Tuning a helical minibinder against a gls24 homolog

The target was the stress response regulator gls24 homolog from Aerococcaceae.

Target sequence: MTEDKSIAGKITFDDKVIEKIIARVLEETPGVIAAKGNFVSDLAQRFSNKEVSTDGIDVEVGQEQVAVDLDIIIEYDQDVPEIAEKITQLAYDEIKLATGLDVIEVNVNVADIMSKEEYAKQQADPKE

Starting binder: SLEDELFFARVAFRNVIREYAHRIQRAEREGDREEAEALLRELEEIAAIMQRRIEEIERRMAQ

Modelled complex:
Amino acid sequence: MTEDKSIAGKITFDDKVIEKIIARVLEETPGVIAAKGNFVSDLAQRFSNKEVSTDGIDVEVGQEQVAVDLDIIIEYDQDVPEIAEKITQLAYDEIKLATGLDVIEVNVNVADIMSKEEYAKQQADPKE
Amino acid sequence: SLEDELFFARVAFRNVIREYAHRIQRAEREGDREEAEALLRELEEIAAIMQRRIEEIERRMAQ
Repeated sequence: MTEDKSIAGKITFDDKVIEKIIARVLEETPGVIAAKGNFVSDLAQRFSNKEVSTDGIDVEVGQEQVAVDLDIIIEYDQDVPEIAEKITQLAYDEIKLATGLDVIEVNVNVADIMSKEEYAKQQADPKE
Repeated sequence: SLEDELFFARVAFRNVIREYAHRIQRAEREGDREEAEALLRELEEIAAIMQRRIEEIERRMAQ
């Protein structure tokens, strides 16, 4: 999306657009089950003037840069550094392609580990 | 630019919150309530300073 010349007006991106791109990156990363908010997002909400994402994907979008904070649930027996590296590379590539923005920071917190069966059971029976 | 200042100020704020959240959780898991309470008090002071800086930048951008 980078232009060769200056024109009046600039393209801007709502946080939700960037969050959707990241959500797709997570769906495409083997070993990642889902994103999920946790104590970090709860604490951030307490001190923030703006609404903080509760789905485990939180972004800061600037004119030229993006910073991404992720809280994810992964499967058992995964290479966590490898997952984080894949997420970081895909996030950079996909955001750059779609928006022209540079991802300068990706922070990944593993919020939980479970099997796909355990996760599916939780979604089907949220009261227990 | 003011836009860049705002971006980096907000990123720094979120990073500080994340760091303290992890330290507080660790202190609580280890049963060190005094440390957890001290960390929360530190965060409250730092957050007030950082939020004031962000609000100042936002005011300048609105002018």

Every structure and binding outcome here was predicted by computer, and none was measured.

Trial 1 made the mutation Phe7→Ile in the binder's first helix, and the modelled interaction got weaker. The phenylalanine had lain across the target's Glu60, Val61, Gly62, Gln65, Val66 and Ile104. Isoleucine lost touch with Val61, Gly62 and Ile104, so a short, branched side chain probably could not cover this broad patch. The starting design remained the reference.

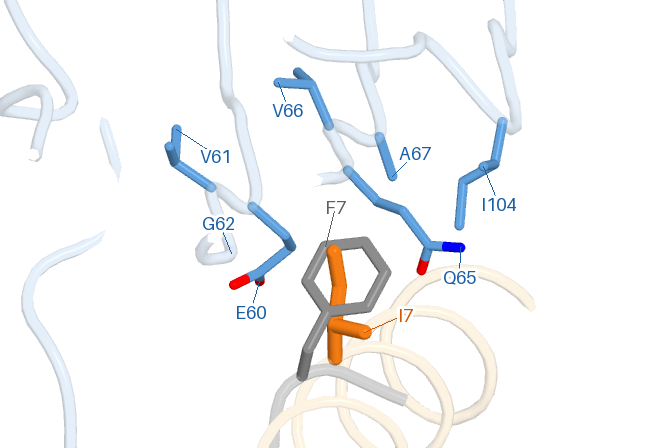
Phe7→Ile near target Glu60, Val61, Gly62 and Ile104, with the old side chain gray, the new one orange and the target's residues blue. Throughout, dashed lines are the polar contacts of just the one model drawn; the text counts only contacts that most of the models share.

Trial 2 tried His22→Phe, farther along that helix, and the design was more likely to bind, by the model. Histidine had only grazed the target's Val40 and Asn109, whereas phenylalanine settled against both. A larger, less polar ring plausibly suited the valine better. This design became the reference.

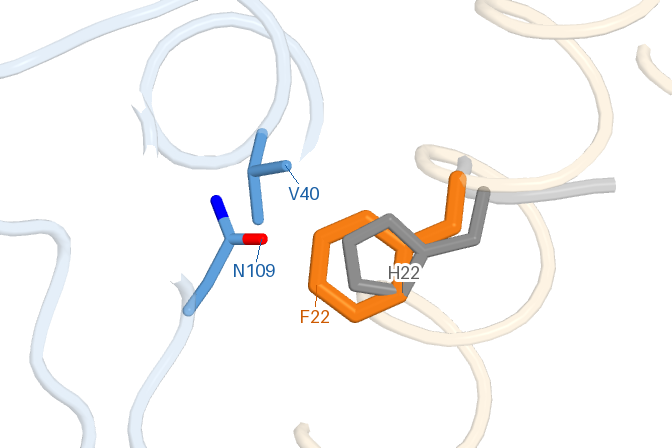
His22→Phe beside the target's Val40 and Asn109.

Trial 3 combined Phe7→Met, Arg10→Met and Ile17→Val, which weakened the predicted interaction. Met7 missed the target's Val66, and Met10 gave up arginine's salt bridge to target Glu60. Val17 still met the target's Leu43 and Ala44, but the binder's Phe22 slipped from its partners. The cost could not be assigned to any one mutation.

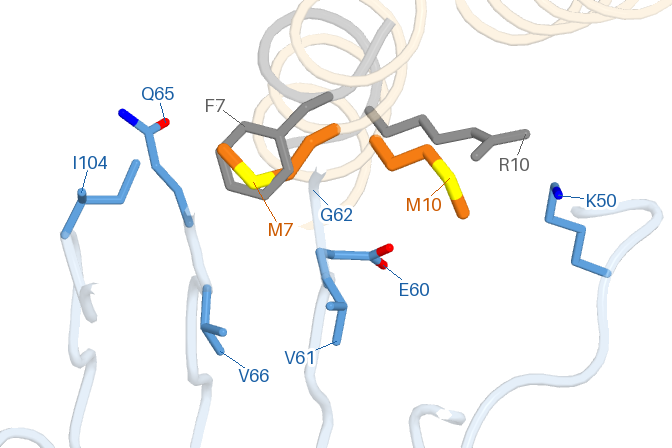
Phe7→Met and Arg10→Met among target Lys50, Glu60, Val66 and Ile104.

With Asp4→Ser, Arg18→Lys and Phe22→Met in trial 4, binding became less likely, by the model. Ser4 lost aspartate's hydrogen bond to target Gln65. Lys18 paired with target Asp69 but not Asp71, where arginine's wider charged tip had served both. Met22 found no lasting partner. Any of these losses could have mattered.

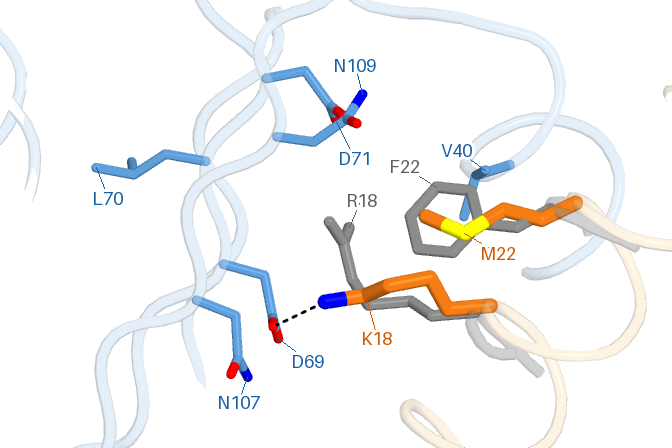
Arg18→Lys and Phe22→Met near target Val40, Asp69, Asp71 and Asn109.

In trial 5, Phe7→Met and Tyr20→Met left the modelled interaction much weaker. Met7 traded the target's Val61 for Ala67, and the binder's Arg10 lost its salt bridge to target Glu60. Position 20 had no regular contact with the target before or after. The tyrosine may have supported the binder's own fold, but the contacts did not explain so large a drop.

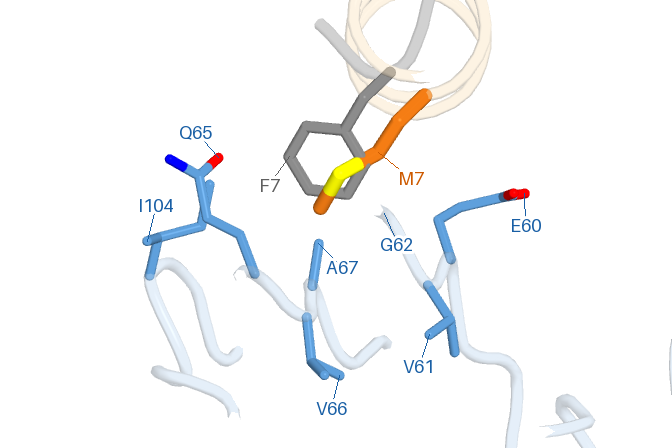
Phe7→Met against target Glu60, Val61, Ala67 and Ile104.

Trial 6, Glu3→Tyr, left the predicted interaction about the same. Either side chain rested against Gln63, in a loop of the target, and the ring found no new partner. The reference kept its glutamate.

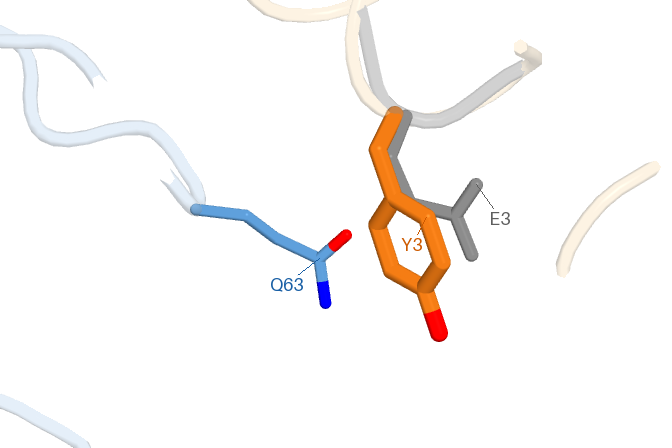
Glu3→Tyr next to the target's Gln63.

Trial 7 paired Phe7→Trp with Arg18→Asn, and the model made this design less likely to bind. Tryptophan covered much of the old patch and added a hydrogen bond to the backbone of target Glu60, though the binder's Phe8 came away from target Ile104. The short, neutral Asn18 gave up the salt bridges to target Asp69 and Asp71. That was a plausible cause, but tryptophan was never tested alone.

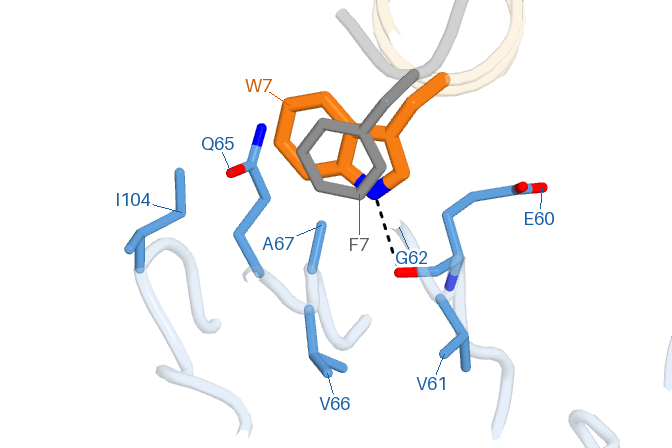
Phe7→Trp over target Glu60, Val61, Gln65 and Ile104.

Glu3→Gln, in trial 8, made little difference to the modelled interaction. Glutamine leaned on target Gln63 just as glutamate had, suggesting that the charge here was dispensable. The reference stood.

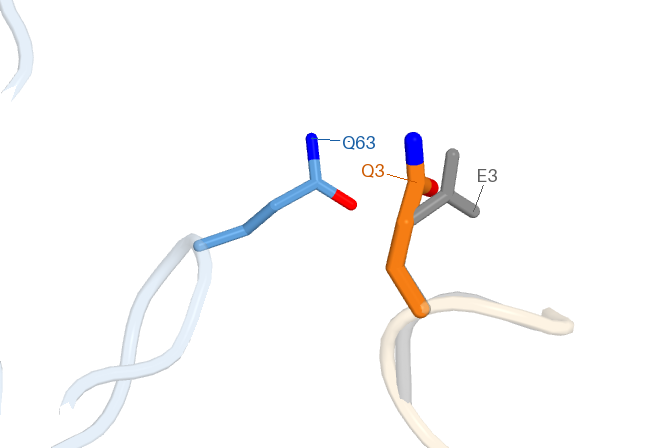
Glu3→Gln alongside the target's Gln63.

Trial 9 brought Phe7→Lys, Arg14→Lys and Leu40→Met, and the design was far less likely to bind, by the model. It could not be placed reliably on the target, so its contacts were unknown. In the reference, Arg14 had paired with target Asp58 and Asp69, and the binder's Leu40 had touched target Arg46 and Phe47. Putting a charge on the partly nonpolar patch under Phe7 was a likely problem, though it was not isolated.

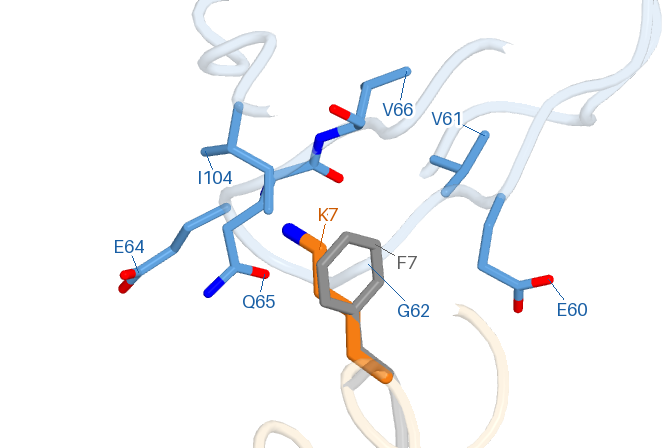
Phe7→Lys, laid onto the earlier design's pose, near target Glu60, Val61, Val66 and Ile104.

After Glu3→His and Arg10→His in trial 10, the predicted interaction was essentially unchanged. His3 stayed against target Gln63. Arginine had formed a salt bridge with target Glu60 but had also sat near the positive Lys50, while the mostly neutral histidine simply touched both. Losing an attraction and a repulsion together may have evened out. Neither mutation was kept.

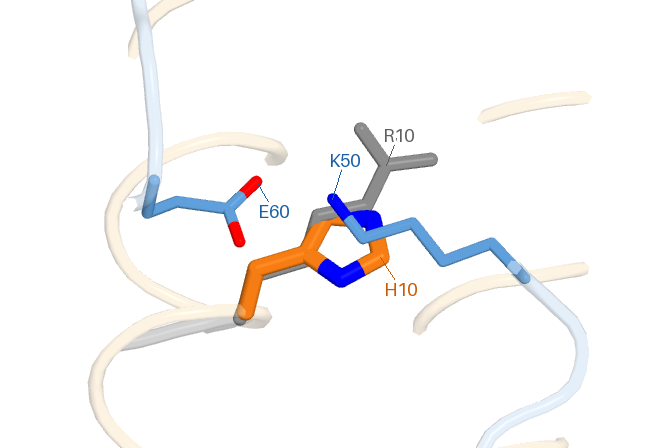
Arg10→His beside target Lys50 and Glu60.

Trial 11 introduced Phe8→Gly and, in the binder's second helix, Leu43→Phe, and the modelled interaction weakened. Glycine gave up the contact with target Ile104 and may also have loosened the helix. The new Phe43 met the same target residues as the leucine, Leu43 and Phe47, so its bulk added no partner.

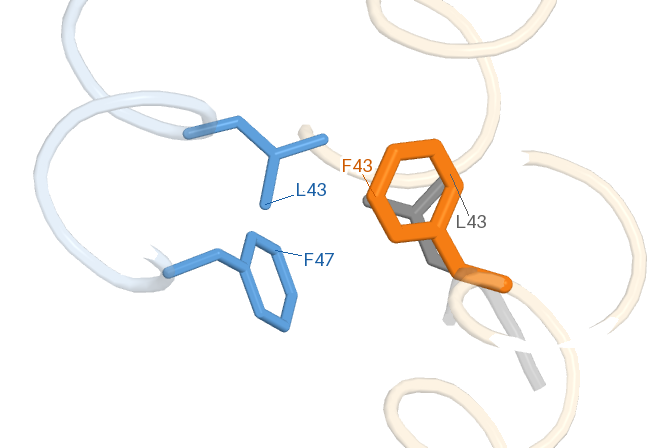
The binder's Leu43→Phe facing the target's Leu43 and Phe47.

Trial 12 made Arg10→Ile and Arg14→Lys, and the modelled interaction got stronger. Ile10 kept contact with target Glu60 without holding a positive charge near target Lys50. Where Arg14 had bridged target Asp58 and Asp69, Lys14 bridged Asp58 and Glu60, and its backbone hydrogen bond went to Val59 instead of Asp58. The two may have cooperated, one removing a repulsion while the other satisfied the glutamate. Both entered the reference.

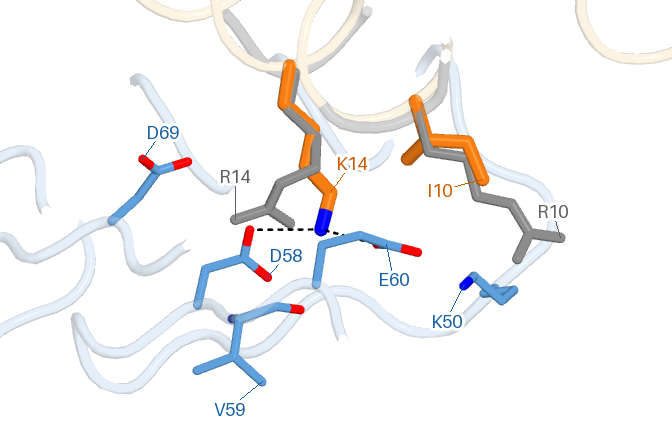
Arg10→Ile and Arg14→Lys near target Lys50, Asp58, Val59, Glu60 and Asp69.

Phe8→Gln, Lys14→Arg and Asn15→His made up trial 13, and binding became much less likely, by the model. Gln8 let go of target Ile104, and His15 lost asparagine's hydrogen bonds to target Glu105 and Asn107. Arg14 returned to target Asp58 and Asp69, leaving Glu60 without its salt bridge. Several neighboring anchors had changed at once, and their effects could not be separated.

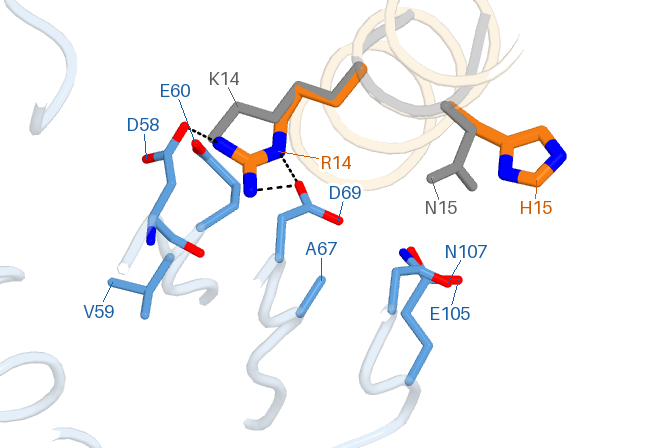
Lys14→Arg and Asn15→His near target Asp58, Glu60, Asp69, Glu105 and Asn107.

Trial 14 tested Phe13→Met with Ile17→Val, and the predicted interaction held about level. Met13 only brushed target Phe47, which the ring had pressed against, while Val17 retained the target's Leu43, Ala44 and Phe47. Both sites seemed to tolerate smaller nonpolar side chains. The reference was unchanged.

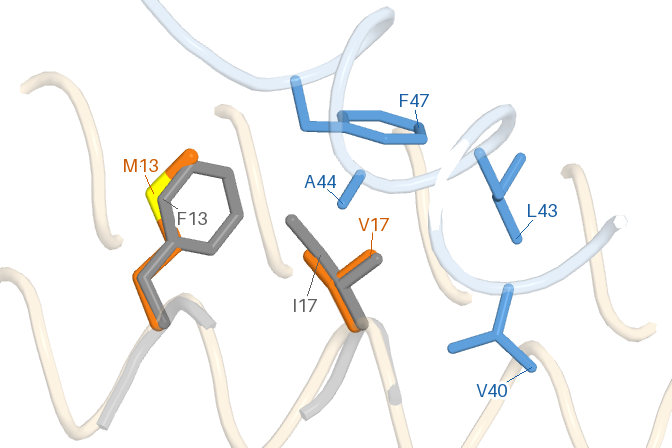
Phe13→Met and Ile17→Val by the target's Leu43, Ala44 and Phe47.

In trial 15, Gln51→Asn in the second helix left the design about as likely to bind, by the model. The shorter amide kept the hydrogen bond to the backbone of target Phe47 and added one to that of Asn49, which the binder's Glu55 also engaged. These added bonds brought no clear gain, and the reference kept Gln51.

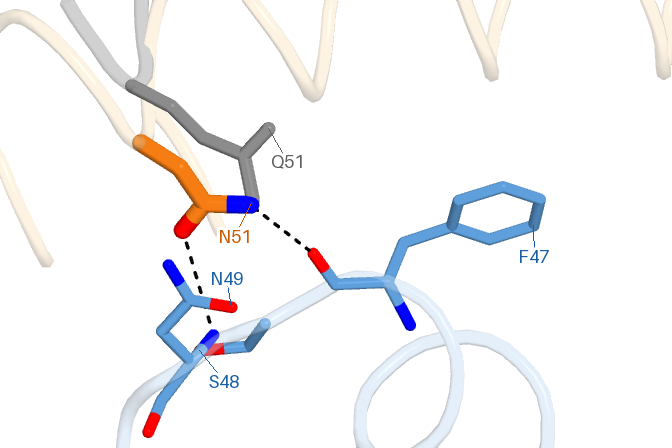
Gln51→Asn beside target Phe47, Ser48 and Asn49.

Trial 16 combined Ile10→Arg, Lys14→Met and Leu43→Gly, and the modelled interaction got far weaker. Arg10 put a positive charge back near target Lys50, and the neutral Met14 could not form salt bridges with target Asp58 and Glu60. Gly43 withdrew from the target's Leu43 and hardly reached Phe47. Poorer charge matching and lost nonpolar contact may both have contributed.

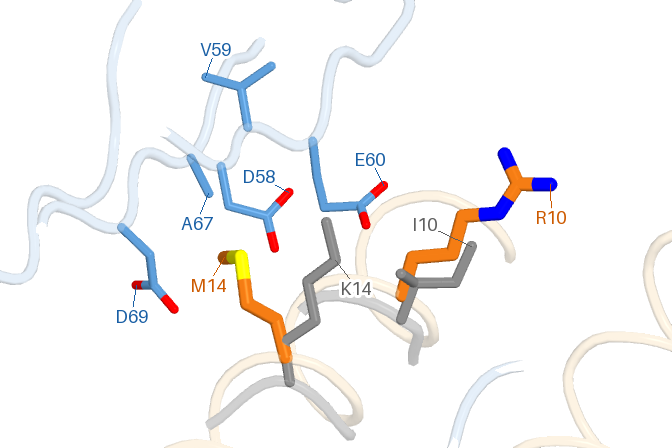
Ile10→Arg and Lys14→Met near target Asp58, Glu60 and Asp69.

With Glu3→Asn, Asp4→Gln and Lys14→His, trial 17 gave a design much less likely to bind, by the model. Asn3 preserved a hydrogen bond to target Gln63, but Gln4 lost the one to Gln65. His14 merely skimmed target Glu60, with none of lysine's salt bridges. As in trial 16, a large drop accompanied the loss of a long, positive side chain here, though other mutations came with it.

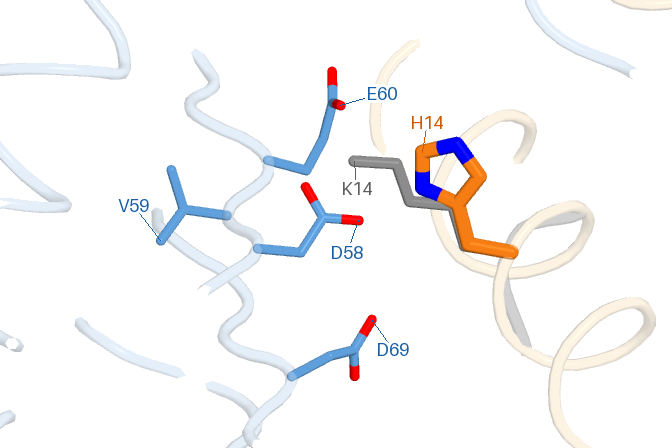
Lys14→His near target Asp58, Val59 and Glu60.

Trial 18 made Phe13→Leu, Gln51→Asn and Arg53→Glu, and the predicted interaction grew stronger. Position 13 switched from target Phe47 to Ser48, which the binder's Ile17 now also reached. Asn51 again bonded to the backbone of target Phe47 and Asn49, while position 53 stayed clear of the target. Since Asn51 alone had changed little, the gain probably needed Leu13, Glu53 or the combination. All three were carried forward.

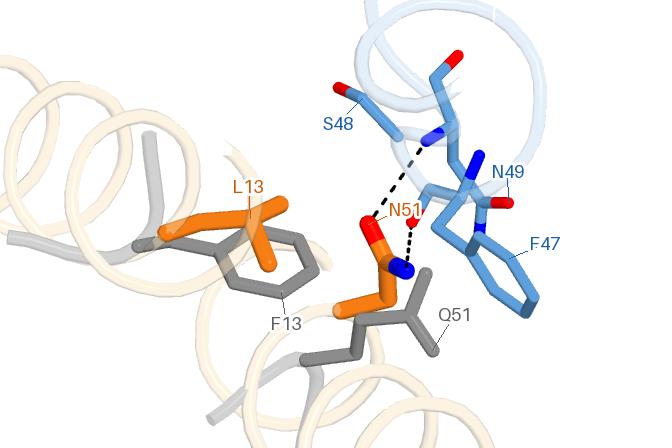
Phe13→Leu and Gln51→Asn around target Phe47, Ser48 and Asn49.

That design was the best overall, with a confidently predicted interface, and was far more likely to bind than the starting one, by the model. It carried Ile10, Leu13, Lys14, Phe22, Asn51 and Glu53.

Final binder: SLEDELFFAIVALKNVIREYAFRIQRAEREGDREEAEALLRELEEIAAIMNREIEEIERRMAQ

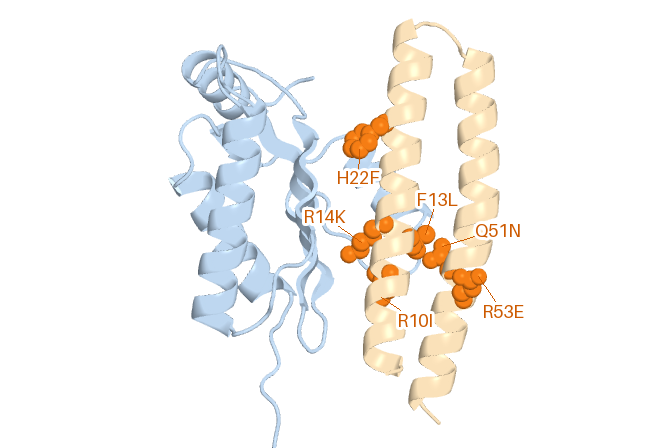
The final complex, with the target pale blue, the binder pale orange and the side chains that differ from the start as orange spheres.

For this target, the predictions favored phenylalanine at binder position 7, spanning the patch from target Glu60 to Ile104, and at 22, against target Val40 and Asn109. Those preferences had support from single mutations, while most others rested on combinations. Along the target's acidic strands, the favored binder had Lys14 for Asp58 and Glu60, Arg18 near Asp69 and Asp71, and an uncharged residue at 10 beside Lys50. Its Asp4 and Asn15 supplied hydrogen bonds, and its Phe8 covered target Ile104. Nonpolar side chains at binder positions 17, 40 and 43 gathered around target Phe47, with Asn51 bonding to the nearby backbone, while position 3 accepted varied chemistry.

The predictions argued against replacing the binder's Phe7 with a smaller or charged residue, removing the positive charge at 14 or 18, and stripping the nonpolar side chains from 8 or 43.